Interviewer: The target is HypA, a hydrogenase maturation factor from Helicobacter. Its sequence is: MHEYSVVQSFIELCGDYVRENDCQRVLEAKVKVGILSGIELGLFERALETFKVGSVLENAKIEYITQPLVLECRECGEVSETSKHLVQCPKCQSSEVKILDGEEMTLLHLEME

The starting design is a 90-residue minibinder: NNRRVLLRAFQYRIVRRGREEIEPRDIIIRIDLRDGMAGLERYREEARAKVRRARERARRLGADARADRMFDRLEAMILDAIREVLERHQ

In silico complex, binder last:
């Protein structure tokens, strides 16, 4: 399952930060999840609850933020946000767009002890 | 050891010739919360240095005046966040 490998990578990343900062565990994390990241949030949350046992995240409070698509239209030049999964300029309906945000999962905040 | 460390990412985009650059760019602030308000100016100065380096990089990549205004707002946001975090964790 794609979410399992993403969860394992996330746990590893957090472990690296904990080690680099001479800490023992994560208290809080905030994660930005793009709507076109390929990550199903409900599945990610459930997988993390399984894999976090015994990890630095075992007792962490984790907050998720959904990031809409941010598009720059190559036809009309408009920069826009959309919650639709259709990669198309909402102003002129052109498919000639550049995706500026909404395709990745990003760690925004990590509190450790 | 009772360390308590906060990492916080502030994301930004480089604007070139009227276009935003979407390459991942962030400034990560690291605060040892046990320092309290005594650390305020040190963390703020570190943040200013990081913003200055990011601004210089953006200029080398062809950033226009919108980038300077964005970095001004970003710096203000970061400096305020540092104060708020240290005050809250006293």

Where does it sit on the target?

Designer: The binder's first strand pairs with the target strand that runs through L108, L110 and M112, beside a target helix carrying Y17 and N21. Every structure and outcome here is computed rather than measured, and each effect comes from comparing predicted interfaces.

Interviewer: Each change is made on the incumbent, the best design so far. What does A9P do, in the binder's first strand?

Designer: Predicted binding is stronger, and this design becomes the incumbent. A9 rests against the target's L108 and shares a backbone hydrogen bond with it. Proline, which has no amide hydrogen, gives up that bond and lies against the target's L107. The binder shifts: its R8 now engages L108 and its R4 reaches the target's E113, while its Q11, R30 and L33 give up contacts. The new seating may be worth more than the lost bond.

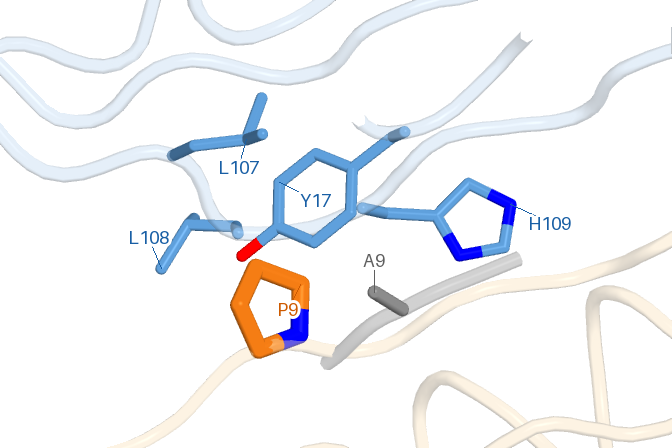
A9P near target Y17, L107, L108 and H109, with the old binder laid onto the new pose, the old side chain gray, the new one orange and target residues blue. Each close-up shows one of several predicted models, with close polar atoms joined by dashes; the discussion ignores those that don't recur across predictions.

Interviewer: With P9 in place, what about V5G?

Designer: It comes out far behind in the prediction. V5 nestles among the target's N21, C23 and M112 and pairs with the backbone of M112. With glycine, no reliable complex emerges. Removing the side chain probably both empties that niche and loosens the strand.

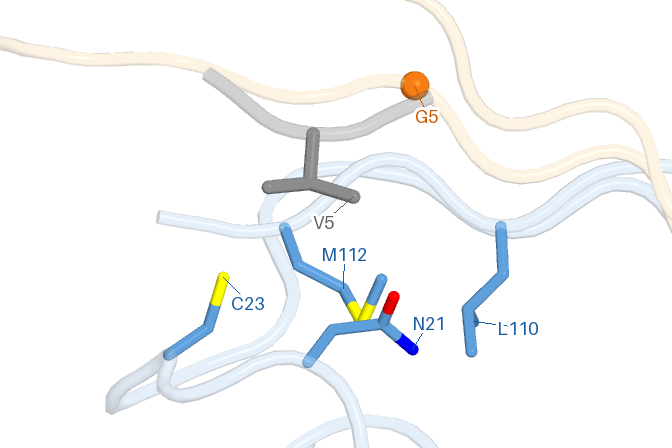
V5G beside target N21, C23, L110 and M112.

Interviewer: And N1H together with R4P?

Designer: The calculation strongly disfavors the pair. The binder's N1, in a loop, only grazes the target's E113, whereas R4 forms a salt bridge with E113 and leans on the target's L27. The changed binder cannot be placed with confidence. I suspect the proline, which removes a charge and constrains the strand, but the two effects are not separated.

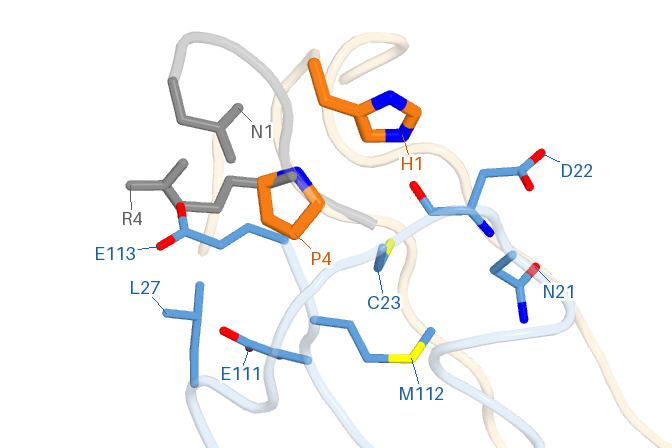
R4P and N1H, with target residues including L27, E111 and E113.

Interviewer: What happens with R8M and R30S?

Designer: Predicted binding is much weaker. R8 touches the target's L108 and hydrogen-bonds to its backbone. M8 pairs with that backbone and contacts the target's Y17 and L107 through L110, but in a different pose. On the binder's second strand, S30 keeps the hydrogen bond that R30 makes to the target's N21. These contacts don't explain the drop, though the new arrangement may fit less well overall.

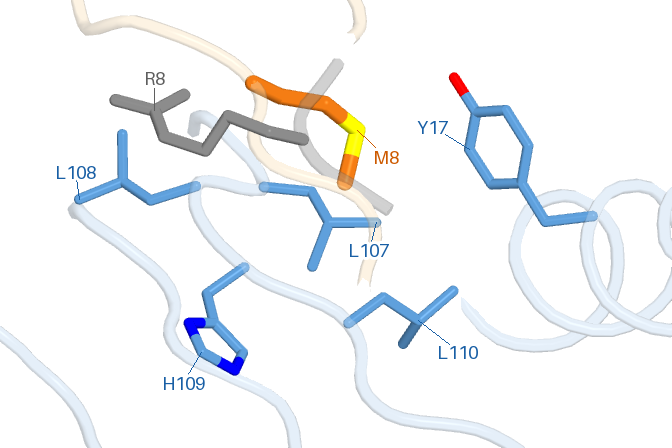
R8M among target Y17, L107, L108, H109 and L110.

Interviewer: How does L7N fare?

Designer: It is expected to reduce affinity sharply. L7 sits against the target's Y17, L110 and M112, a largely hydrophobic patch. Asparagine keeps the backbone bond to L110, but its side chain meets only Y17. The pose shifts, and the binder's V85 leaves the target's E111. Backbone pairing apparently cannot make up for a polar group on that greasy surface.

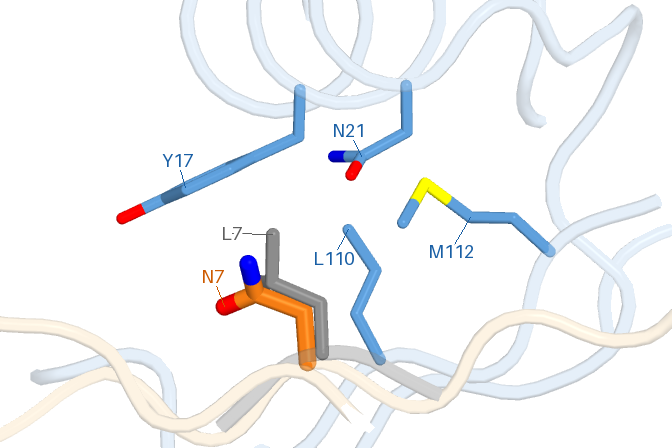
L7N facing target Y17, N21, L110 and M112.

Interviewer: What about R8P?

Designer: That design falls far behind in the prediction. The incumbent's R8 holds on to the target's L108, while the proline version has no dependable pose. Neighbors in a strand point in opposite directions, so a ring that suits position 9 need not suit position 8, and consecutive prolines may distort the pairing.

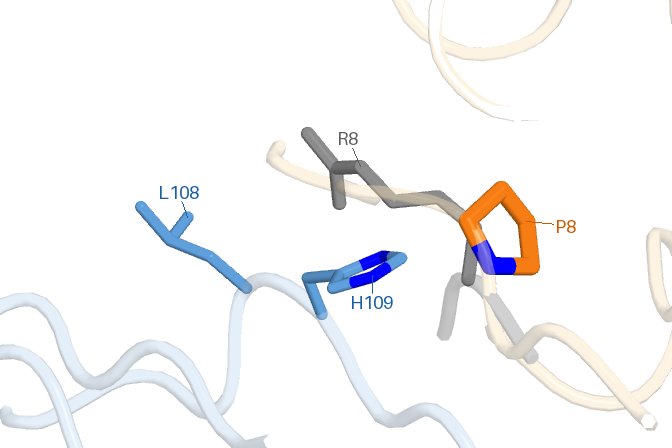
R8P next to target L108 and H109.

Interviewer: And R3N, near the start of that strand?

Designer: It is heavily disfavored by the calculation. R3 hydrogen-bonds to the target backbone at N21 and D22, whereas asparagine merely brushes M112 and E113. As the binder shifts, its R30 gains a bond to the backbone of N21, but its L6, L7 and V85 lose the target's H109, M112 and E111, respectively. Arginine's reach seems to help hold the strand in position.

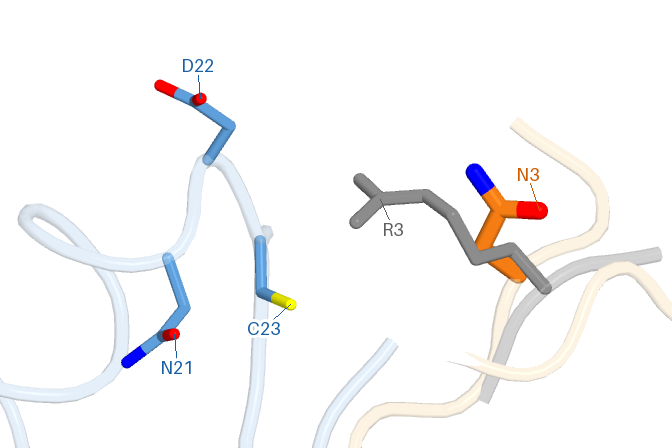
R3N near target N21, D22 and C23.

Interviewer: What comes of combining N1D and R4G?

Designer: Modelled binding is far weaker. No trustworthy complex remains to compare with N1's glancing touch on the target's E113 or R4's hold on L27 and E113. Glycine cannot make the salt bridge, and aspartate brings a negative charge near a glutamate, so either could contribute.

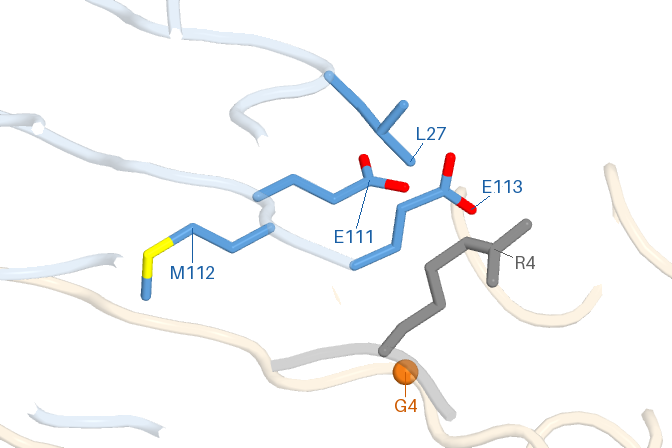
R4G laid onto the earlier design's pose, with target L27, E111, M112 and E113.

Interviewer: How about L6G?

Designer: A large loss of affinity is expected. L6 lies across the target's H109 and E111, on the opposite face of the strand from V5 and L7. With glycine, the binder's placement is uncertain, plausibly because it loses that packing and gains flexibility.

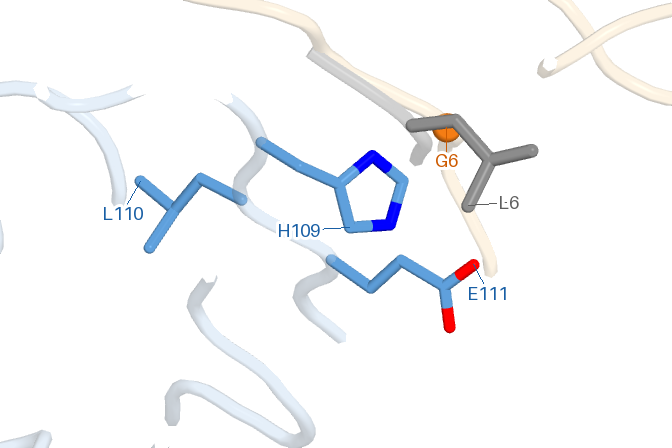
L6G alongside target H109, L110 and E111.

Interviewer: And R4S with L7F?

Designer: Together they trail the incumbent by a wide margin in the prediction, and no convincing pose appears. Serine lacks R4's charge and reach toward the target's E113. Phenylalanine is hydrophobic but may crowd the space L7 occupies among the target's Y17, L110 and M112. Neither can be blamed alone.

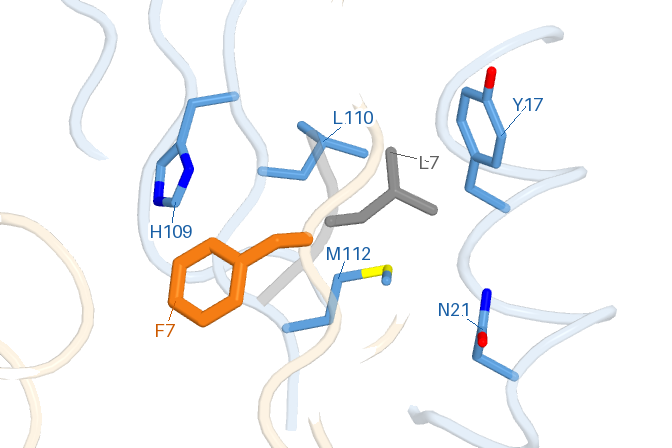
L7F laid onto the earlier design's pose, with target residues including Y17, L110 and M112.

Interviewer: What does Q11P do, farther along the strand?

Designer: It makes predicted binding much weaker. Q11 scarcely reaches the target's E104, and proline settles against T106. The binder shifts, with its L7 losing packing on the target's L110 and its V85 losing E111. Since glutamine offers so little contact, the cost may come from proline's restricted backbone.

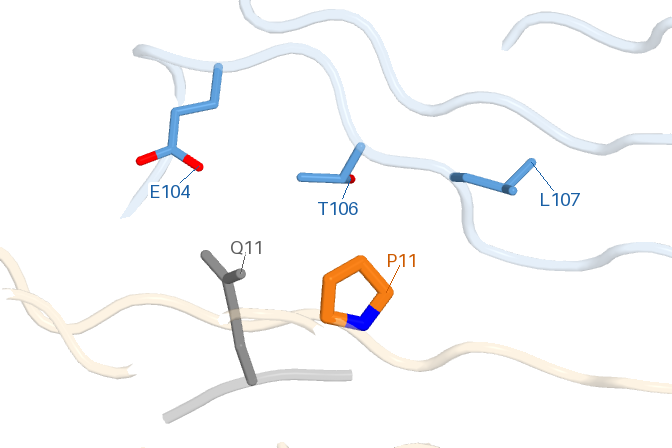
Q11P near target E104, T106 and L107.

Interviewer: What about V5R?

Designer: The calculation disfavors it strongly and finds no reliable placement. Arginine is probably too long and too charged for valine's niche among the target's N21, C23 and M112. Taken with V5G, this suggests a need for a compact hydrophobic side chain.

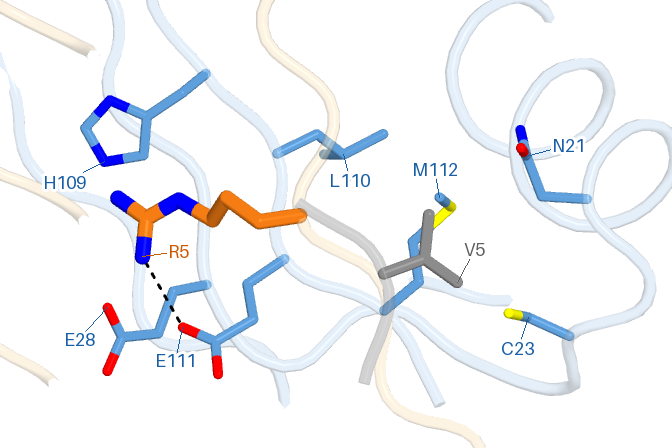
V5R amid target residues including N21, C23 and M112.

Interviewer: And D26E, on the binder's second strand?

Designer: It is expected to reduce affinity greatly. D26 hydrogen-bonds to the target's Y17, and with glutamate the complex is no longer well defined. The charge is the same, so the extra length may spoil that bond's geometry or disturb the binder's own fold.

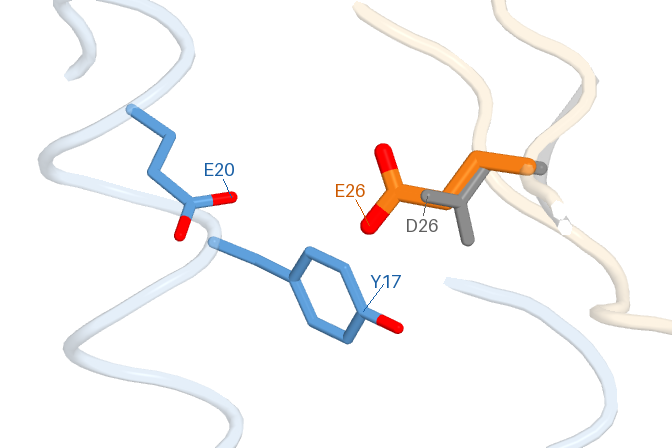
D26E laid onto the earlier design's pose, with target Y17 and E20.

Interviewer: What about A54E, in the binder's first helix?

Designer: It comes out ahead in the prediction and joins A9P in the incumbent. Neither alanine nor glutamate makes lasting contact with the target, and the binder's L7 even loses its packing against the target's L110. The contacts don't explain this gain.

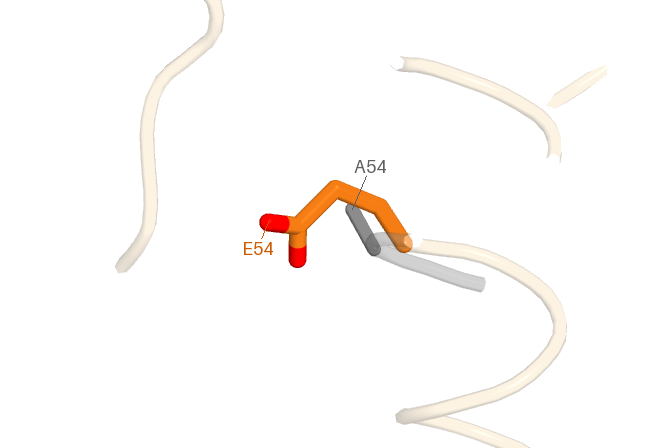
A54E, with no target residue close enough to be drawn.

Interviewer: How does P24E compare?

Designer: Predicted binding is essentially unchanged, so the incumbent keeps P24. Neither residue at this second-strand position steadily touches the target, which may be why the change matters so little.

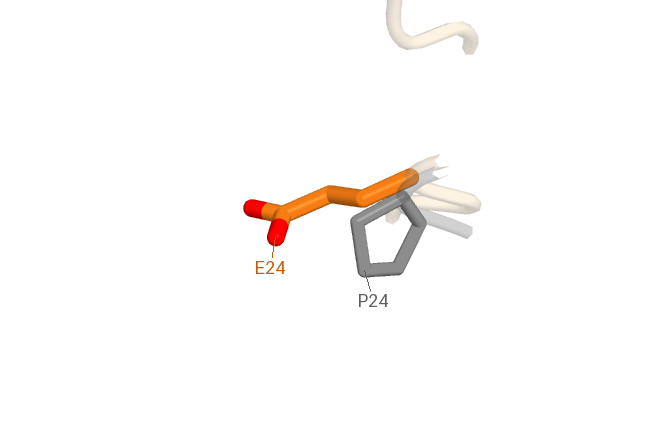
P24E, with no target residue near enough to show.

Interviewer: And R8F with Q11R?

Designer: The pair is favored by the calculation, and both changes are carried forward. Position 8 trades a hydrogen bond to the target's L108 backbone for an aromatic ring against H109. R11 turns a faint touch on the target's E104 into a salt bridge. The binder's L7 also regains its packing on L110 and adds a backbone hydrogen bond to H109, while its M77 meets L108. Both changes make chemical sense, but their shares of the gain are unknown.

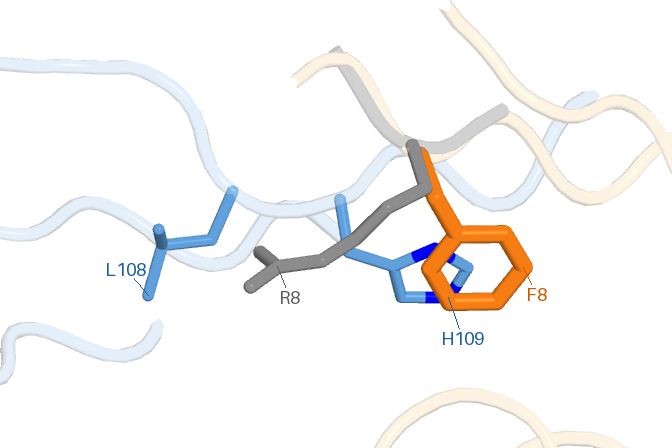
R8F beside target L108 and H109.

Interviewer: Which design is best overall?

Designer: The one carrying R8F, A9P, Q11R and A54E, whose predicted binding is far stronger than the starting design's. Its sequence is: NNRRVLLFPFRYRIVRRGREEIEPRDIIIRIDLRDGMAGLERYREEARAKVRRERERARRLGADARADRMFDRLEAMILDAIREVLERHQ

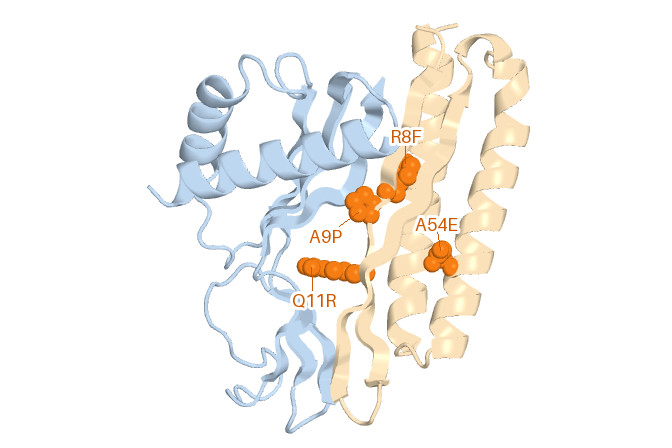
The whole final complex, with the target pale blue, the binder pale orange and the side chains that differ from the start as orange spheres.

Interviewer: So what does this target want from a binder?

Designer: The predictions favor a binder strand paired with the target backbone at L110 and M112. Compact V5 and hydrophobic L7 fill the space between that target strand and the helix bearing Y17 and N21, while the binder's L6 and F8 cover the target's H109 on the other face. Proline suits position 9, against the target's L107 and L108.

Around this core, the favored design matches charges. Its R4 pairs with the target's E111 and E113, R11 with E104, R66 with E72, R88 with E28 and E111, and E20 with K98. The calculation also prefers arginine to asparagine at binder position 3, aspartate to glutamate at 26 and, for unclear reasons, glutamate to alanine at 54.

The predictions argue against glycine at 5 or 6, arginine at 5, asparagine at 7 and proline at 8 or 11. They also point to keeping R4, since every design that replaces it falls far behind, although each of those carries a second change.